Mutations in a nanobody modelled against an aromatic-ring-hydroxylating dioxygenase subunit

The target is the beta subunit of an aromatic-ring-hydroxylating dioxygenase from Alcaligenaceae.

Target sequence: MKMIAPDAELRTNIEDFLIAEARMLDQRRFEEWASLFTEDGYYWAPSKPEQQDPWNEVSLFFDDREIMENRIARLRHPKIYAQLPASRAVRQISNIKIDDHEEGGLIQAHSTFFMFEHRPTLPHPVERIFAGHVTHCLLRSDGTFKIASKKVLIANCDAVHDPMFVYF

Starting nanobody, numbered sequentially along the chain: QVQLQESGGGLVQPGGSLRLSCAASGSIDSLYQVGWYRQAPGKQREPVAISLTRRYIKYAEPVKGRFTISRDNAQNKVYLQMNSLKPEDTAVYYCWLYDLLTREQSWGQGTQVTVSS

This is the structural model for those sequences.
């Protein structure tokens, strides 16, 4: 096991990466965002605060690269009328903490987010607020990072949710 | 909501094999988790095999190595290959789909599997 002490340069690089990721998602640049994941990477949003893994219970999201590609294609497809109009989202990333242990060559970065989603539906728009805790497992790659896994635990994960047309 | 119809159940001797099939009324793709559940008389319905993604499949411990879930998205079908069947596998088997986008579940009507001499 390799001990790391996050220095100012590592912290700055991870912060820049998380900000860039957030901008991709806000700008609906989902294909670029998905390319940040490793080939065997995945995105997981538990449906309960105590959910231990994605295997025994249904999650809000459990997307490997194939599912990400297909979800993104569905979000782009003009015949998916339940998803129209497209969501507009803005999010803020804060409370960044980087673990001081590197396990298997992976760095764990923890953060929180707030996201406002506006869907300009008729007759009335639909607006949602999401907030949660995020864990990124990051792999160093050519001067930046790839995402081996991203876990998003939203504060109301166990509430009844309408379908999700965004990524967090 | 996708409609599901199971087939392939029946009576089989211990050690035998059956292949369950589930036909879906609409297109299925990777945005569906698929699975099989079973319910024996007097017991709760329990998961047997769940394909969370094409790469992540979980089996209940009593069926590992004996049962294999698969799917054919082009034919809109889900399969359960059941080998080395035991009397304790006797149950009604249900096909299950979960739409990852809408979060709606779909269940089949069930097919009876009976393993006895």
């Amino acid at each position: 096991m390799k001990m790391i002490a996050p220095d100012a340069e590592l912290r700055t690089n991870i912060e820049d990466f998380l900000i860039a990721e957030a901008r991709m998602l806000d700008q609906r640049r989902f294909e670029e965002w998905a390319s940040l994941f490793t080939e065997d990477g995945y995105y997981w949003a538990p449906s309960k605060p105590e959910q231990q893994d994605p295997w025994n219970e249904v999650s809000l999201f459990f997307d490997d690269r194939e599912i990400m590609e297909n979800r993104i294609a569905r979000l782009r497809h003009p015949k998916i009328y339940a998803q129209l109009p497209a969501s507009r989202a803005v999010r803020q990333i804060s409370n960044i903490k980087i673990d001081d242990h590197e396990e298997g060559g992976l760095i764990q970065a923890h953060s929180t987010f707030f996201m406002f989603e506006h869907r300009p539906t008729l007759p009335h728009p639909v607006e949602r607020i999401f907030a949660g805790h995020v864990t990124h497992c990051l792999l160093r790659s050519d001067g930046t990072f790839k995402i081996a896994s991203k876990k998003v635990l939203i504060a109301n994960c166990d509430a009844v949710h309408d379908p999700m047309f965004v990524y967090f | 909501q996708v409609q599901l119809q199971e087939s392939g159940g029946g009576l089989v001797q211990p050690g035998g094999s059956l292949r369950l099939s589930c036909a879906a009324s609409g297109s299925i793709d990777s945005l569906y988790q698929v699975g099989w559940y079973r319910q024996a008389p007097g017991k709760q319905r329990e998961p047997v095999a769940i394909s969370l993604t094409r790469r992540y499949i979980k089996y209940a411990e009593p069926v590992k190595g004996r049962f294999t879930i698969s799917r054919d998205n082009a034919q809109n079908k889900v399969y359960l290959q059941m080998n080395s069947l035991k009397p304790e596998d006797t149950a009604v088997y249900y096909c299950w789909l979960y739409d990852l986008l809408t979060r709606e579940q779909s269940w089949g009507q069930g097919t009876q599997v009976t393993v006895s001499s």

All structures and effects on binding described here are computed predictions, not measurements.

Trial 1 applies K58L+Y98R to the starting binder, in which K58 of CDR2 lies against the target's W55 and Y98 of CDR3 against the target's V58. Predicted affinity rises, and this design becomes the incumbent. Binder L58 rests on target N56, and R98 hydrogen bonds to the backbone of target S59. Some CDR2 contacts are lost, but binder L101 gains a backbone hydrogen bond with target M164, and T102 meets target P163. Better anchoring of CDR3 may be responsible, although neither mutation can be credited separately.

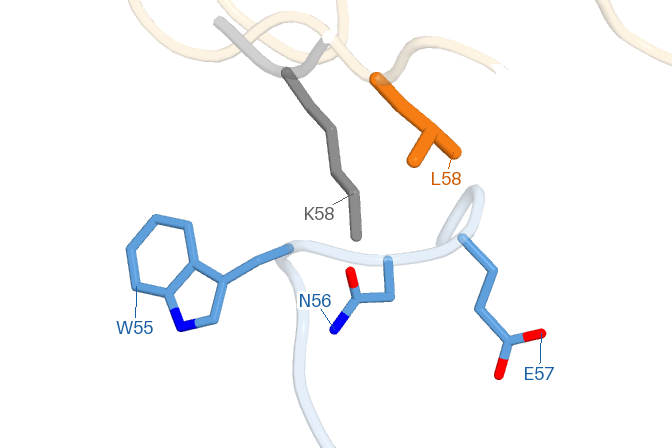
K58L beside target W55, N56 and E57, with the old side chain in gray, the new one in orange and the target's residues in blue. Here and below, any dashes link polar atoms that lie close in one sampled model; some don't hold up in repeat predictions, and the text doesn't count them.

Trial 2 tests Y56F+R98F. In the incumbent, Y56 of CDR2 contacts the target's W55, while R98 bonds to the backbone of the target's S59. Computed binding goes down. Binder F56 keeps that contact and adds target F62, but F98 finds no stable partner. A phenyl ring cannot donate the hydrogen bond that arginine supplies, which is a plausible cause, though the pairing leaves it uncertain.

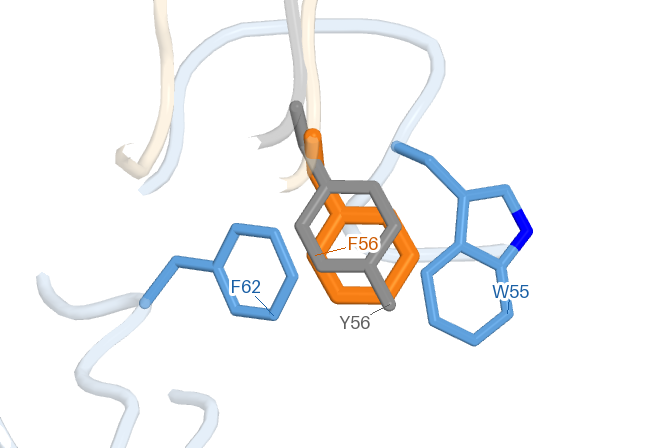
Y56F with target W55 and F62.

Trial 3 makes the single mutation R98P, again replacing the arginine that reaches the backbone of target S59. The change is predicted to be damaging. Proline makes no lasting contact, and binder L31 in CDR1 leaves target N70, R71 and R74. Proline both removes a hydrogen bond donor and restricts the backbone, so it may disturb the way neighbouring loops are presented.

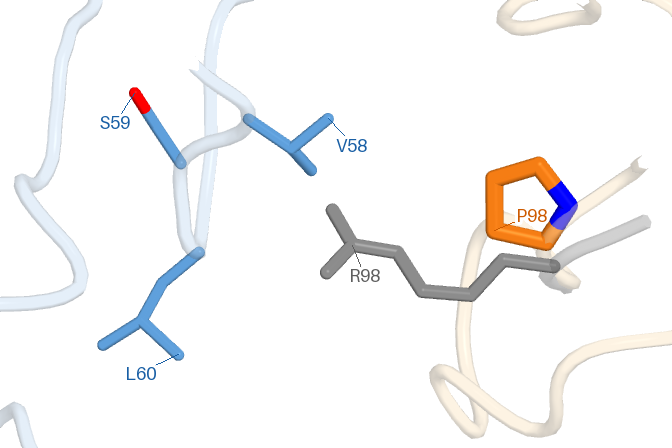
R98P with target V58, S59 and L60.

Trial 4 introduces Q33V in CDR1, where the glutamine only grazes the target's V58. Predicted affinity falls. The valine has no consistent contact with the target, binder R98 loses its bond to target S59, and binder L31 parts from target R71. These indirect losses suggest that Q33 helps to position other interface residues.

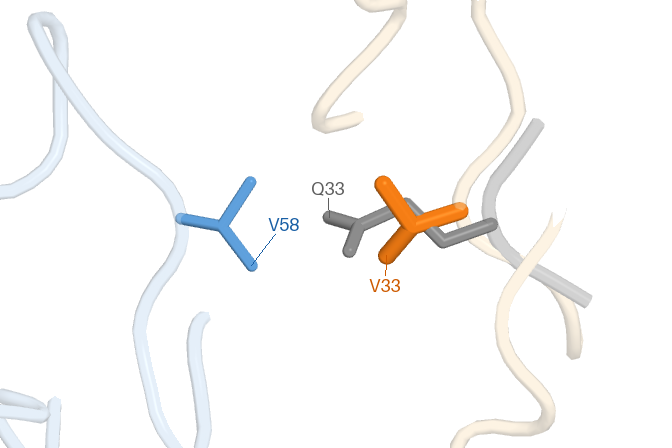
Q33V with target V58.

In trial 5, Y56S removes the binder ring that lies against the target's W55. The mutation is predicted to be tolerated, with no clear gain, so the incumbent keeps its tyrosine. Serine is only marginally in contact with target W55 and F62. The aromatic packing at this position therefore appears to contribute little.

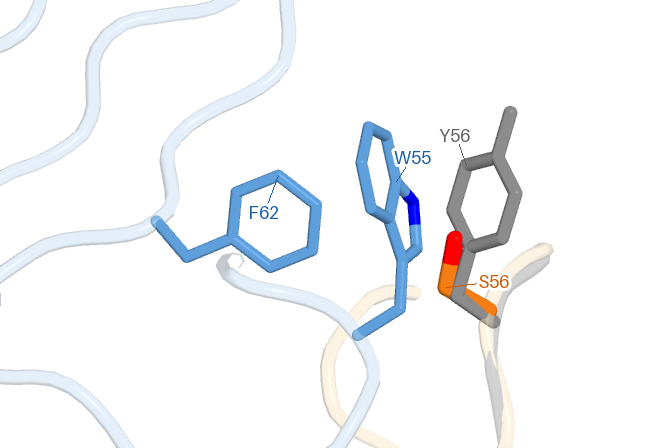
Y56S with target W55 and F62.

Trial 6 examines R54S in CDR2, where the arginine forms a salt bridge with the target's E66. Computed binding goes up, and the mutation is carried forward. Binder S54 hydrogen bonds to target D64 and E66, engaging D64 through its backbone as well. A short polar residue probably lets the loop settle close to these carboxylates, which may be worth more than an ion pair at the end of a long, flexible side chain.

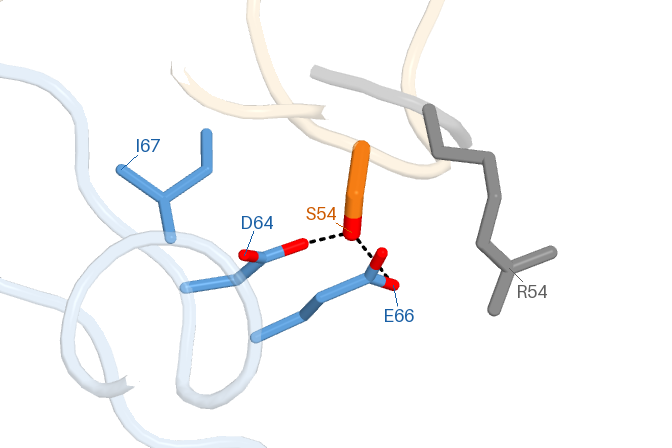
R54S with target D64, E66 and I67.

Trial 7 places I50Y in CDR2, at an isoleucine that sits against the target's V58. Predicted affinity falls sharply. The tyrosine still touches that valine, but binder R98 no longer bonds to the backbone of target S59. The larger ring may crowd a space suited to a compact aliphatic group and displace the arginine.

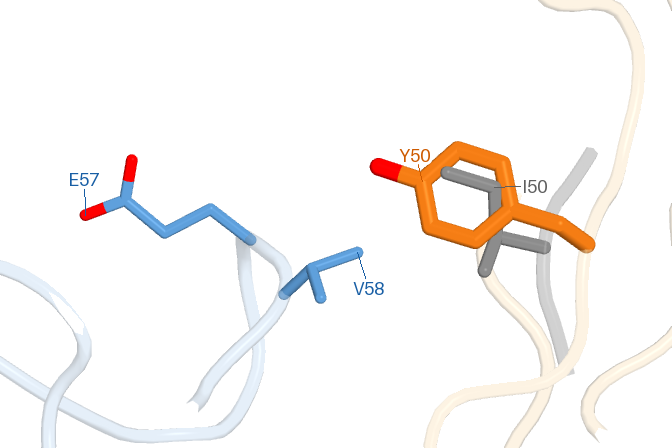
I50Y with target E57 and V58.

The mutation in trial 8 is L58V, which shortens the binder leucine resting on the target's N56. It is predicted to be damaging. The valine retains this contact, but CDR2 rearranges: binder T53 moves from target D64 to I67, and S54 loses its hydrogen bonds to target D64. Valine branches at the beta carbon, next to the backbone, and that shape may shift the loop.

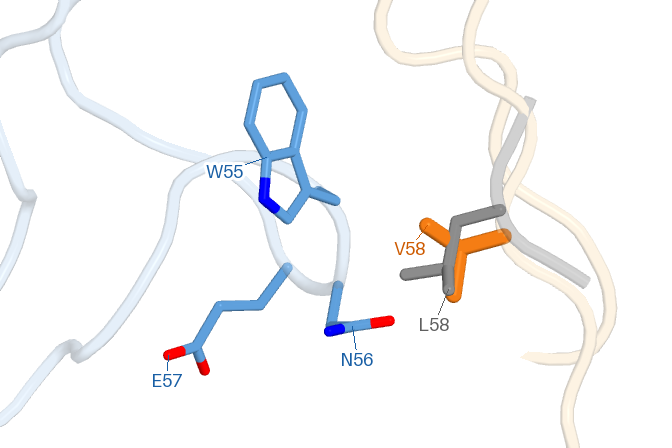
L58V with target W55, N56 and E57.

Trial 9 combines S30Q+L31W in CDR1. The serine hydrogen bonds to the target's N70, and the leucine lies across N70, R71 and R74 on the same target helix. Computed binding is essentially unchanged, and the incumbent stays. Binder Q30 touches target N70 without the hydrogen bond, W31 contacts only target R74, and W96 gains contact with target V58. This edge of the interface seems accommodating, although opposing effects of the two mutations could be cancelling.

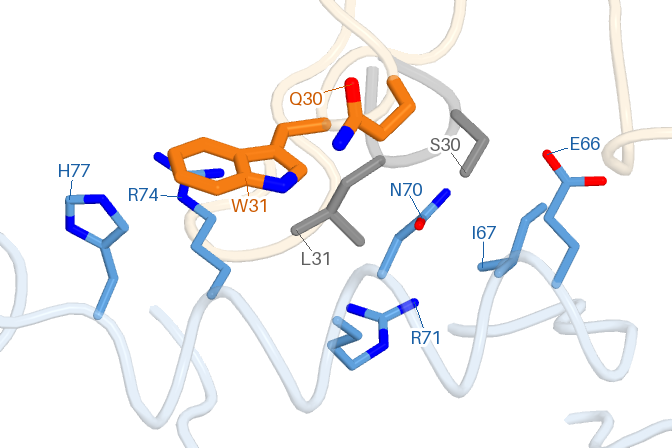
S30Q+L31W with target E66, I67, N70, R71, R74 and H77.

Trial 10 tests L100D in CDR3. The leucine contacts the target's I67 and makes a backbone hydrogen bond to the target's R71. Predicted affinity holds about level, and the mutation is not retained. Aspartate preserves the backbone bond but brings its negative charge near target D63. Binder Y32 gains contacts with target E66 and I67, while S30 and L31 lose their hold on target N70. The backbone bond, available to either residue, may matter more than the side chain.

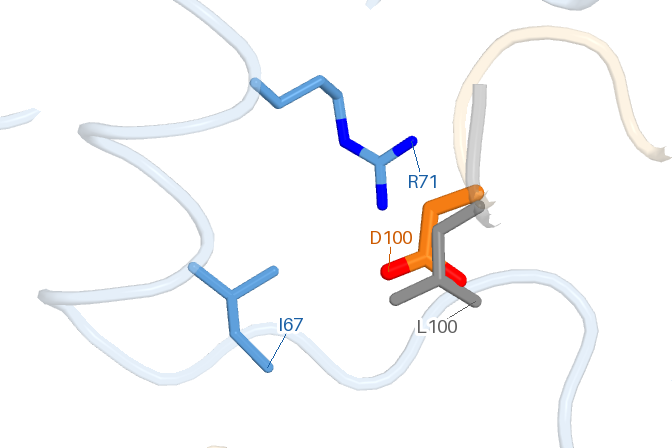
L100D with target I67 and R71.

Trial 11 introduces R103F in CDR3, where the arginine lies along the target's L60 and hydrogen bonds to its backbone. The mutation is predicted to be advantageous and joins the incumbent. Binder F103 packs against target L60, H161 and M164, while R98 now bonds to the L60 backbone and touches target V58. The ring probably suits this largely nonpolar patch better than a charged group, and the backbone keeps a polar partner.

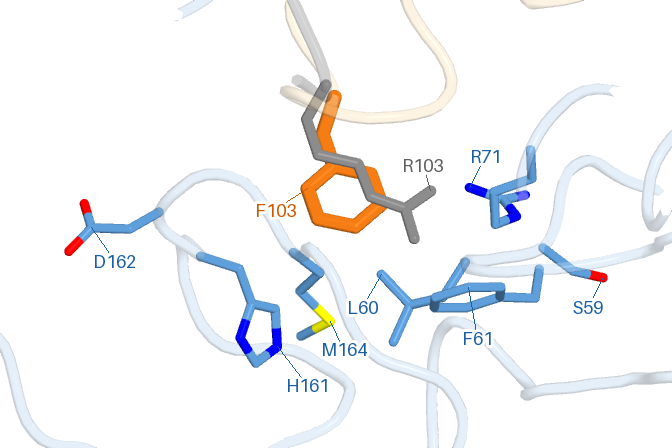
R103F with target L60, H161 and M164 and their neighbours.

In trial 12, L58I exchanges the binder leucine on the target's N56 for its isomer. Computed binding goes down. Isoleucine touches more of the target, spanning W55, N56 and E57, yet binder S54 loses its bonds to target D64 and its packing against E66. The pattern resembles that of L58V, supporting the inference that beta branching here pulls CDR2 away from the acidic residues.

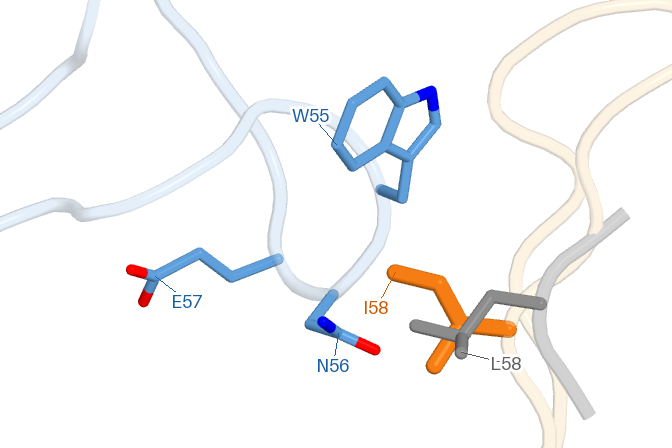
L58I with target W55, N56 and E57.

Trial 13 applies Q33D to the binder glutamine at the fringe of the target's V58. The substitution is predicted to be severely damaging. Aspartate makes similarly slight contact, but binder L52 leaves target W55 and F62, and T53 also leaves F62. As with Q33V, the losses occur elsewhere, consistent with a supporting role for glutamine. A negative charge beside a nonpolar surface may add to the penalty.

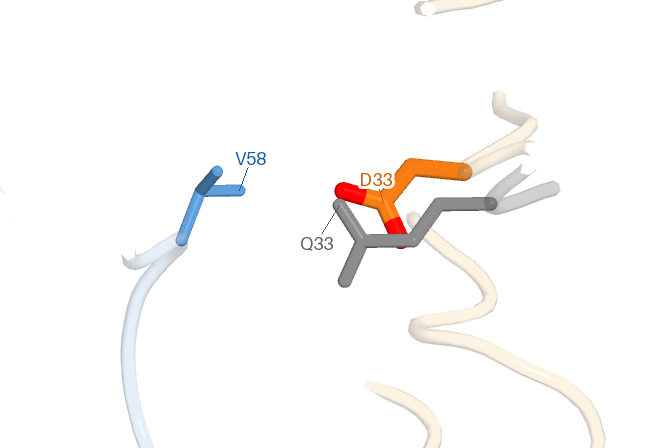
Q33D with target V58.

Trial 14 pairs T53R+F103W. Binder T53 in CDR2 contacts the target's F62 and D64, and F103 covers the target's L60, H161 and M164. Predicted affinity falls steeply. The complex has no reliably modelled arrangement, so new contacts cannot be assigned. Both replacements are larger and either might overfill its site, but their effects cannot be separated.

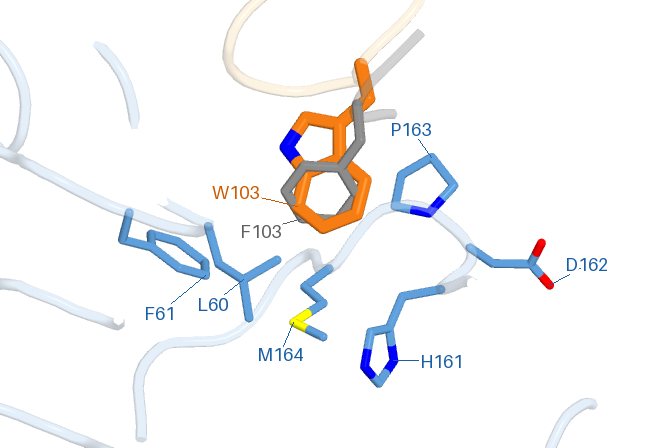
F103W with target L60, F61 and H161 to M164.

Trial 15 makes Y56R, replacing the binder tyrosine next to the target's W55. Computed binding goes down. The arginine nevertheless keeps that contact and adds hydrogen bonds to target N56 and the W55 backbone, so the contacts do not explain the result. Since serine is tolerated here, loss of the ring alone is an unlikely cause.

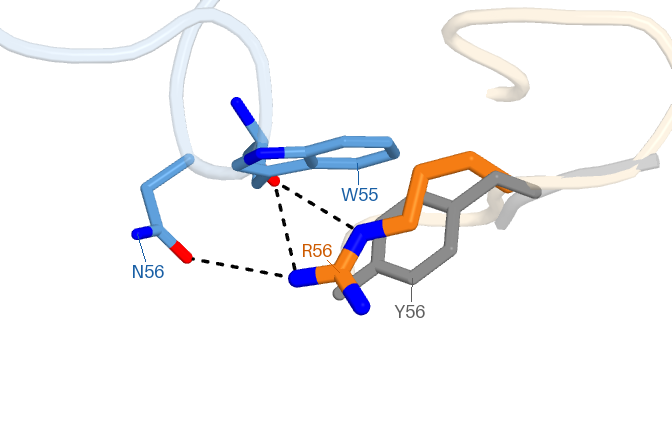
Y56R with target W55 and N56.

Trial 16 tests D99Q in CDR3. The aspartate forms a salt bridge with the target's R74 in the starting design but has no persistent contact in the incumbent. Predicted affinity rises, and the mutation is adopted. Glutamine only brushes target R74, which hardly accounts for the gain. One possibility is that removing an unpaired charge lowers the cost of shedding water at the interface.

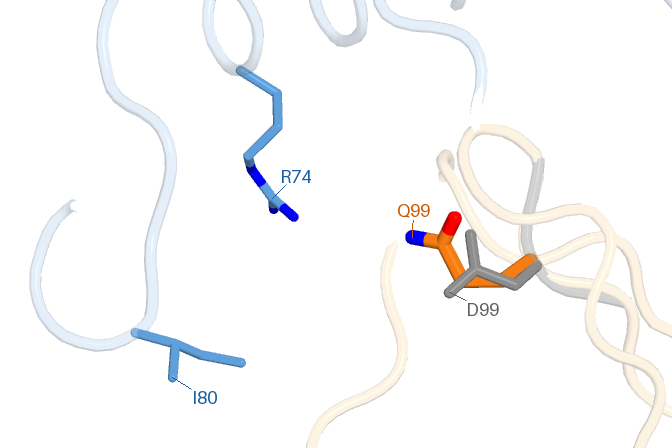
D99Q with target R74 and I80.

Trial 17 introduces L58S at the binder leucine that contacts the target's N56. The change is predicted to be tolerated, without displacing the incumbent. Serine makes only faint contact with target W55 and N56, and binder R55 gains a salt bridge with target D64. Together with the valine and isoleucine variants, this suggests that avoiding beta branching matters more here than hydrophobic bulk.

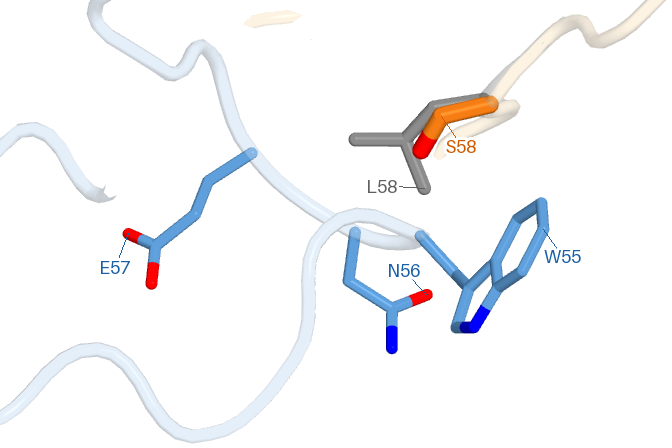
L58S with target W55, N56 and E57.

Trial 18 examines L100Y, at a binder residue now attached only by its backbone hydrogen bond to the target's R71. Computed binding stays about the same, and leucine is kept. Tyrosine preserves that bond, lies along target I67, N70, R71 and R74, and hydrogen bonds to N70. Meanwhile binder S30 and L31 lose target N70, and L31 also loses R71. The ring appears to take over surface from CDR1, exchanging contacts for little net benefit.

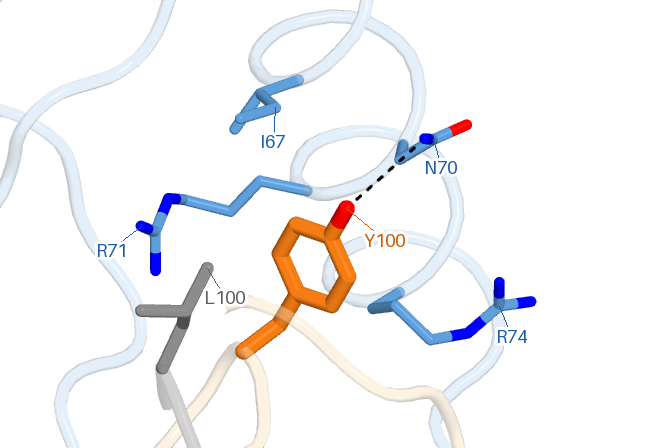
L100Y with target I67, N70, R71 and R74.

The best design is the incumbent from trial 16, carrying R54S+K58L+Y98R+D99Q+R103F. Its interface is modelled with confidence, and its predicted affinity is far above that of the starting nanobody.

Final sequence: QVQLQESGGGLVQPGGSLRLSCAASGSIDSLYQVGWYRQAPGKQREPVAISLTSRYILYAEPVKGRFTISRDNAQNKVYLQMNSLKPEDTAVYYCWLRQLLTFEQSWGQGTQVTVSS

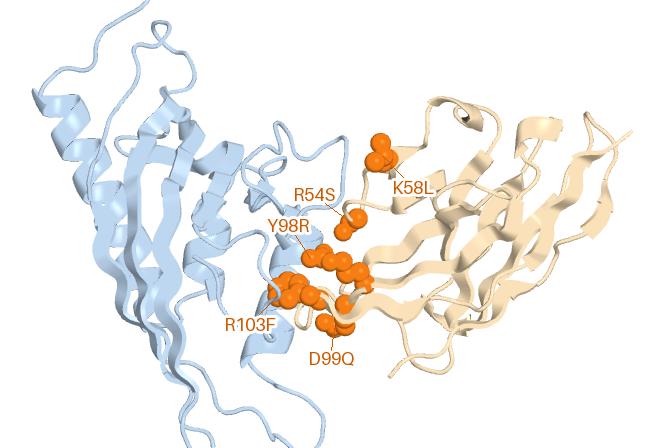
The final complex, with the target in pale blue, the binder in pale orange and the side chains that differ from the start as orange spheres.

The predictions favor a binder that combines nonpolar packing with hydrogen bonds to the target's backbone. In CDR3, they favor arginine at position 98 to reach the backbone of target S59 and L60, phenylalanine at 103 against target L60, H161 and M164, and neutral glutamine over aspartate at 99. Binder L101 and T102 extend this surface across target P163 to F165. In CDR2, a small polar serine at 54 suits target D64 and E66, while I50, L52 and T53 between them cover target W55, V58 and F62. In CDR1, D29 pairs with target R74, S30 and L31 lie along the same helix, and Q33 is best retained despite its slight direct contact.

Binder position 100 accepts varied side chains while keeping its backbone bond to target R71, and positions 56 and 58 each accept serine. The predictions disfavor beta-branched residues at 58, tyrosine at 50, valine or aspartate at 33, arginine at 56, proline at 98, and the combinations Y56F+R98F and T53R+F103W. Extra contacts at a mutated position are not enough to raise predicted affinity, particularly when they cost the hydrogen bonds made by binder S54 or R98.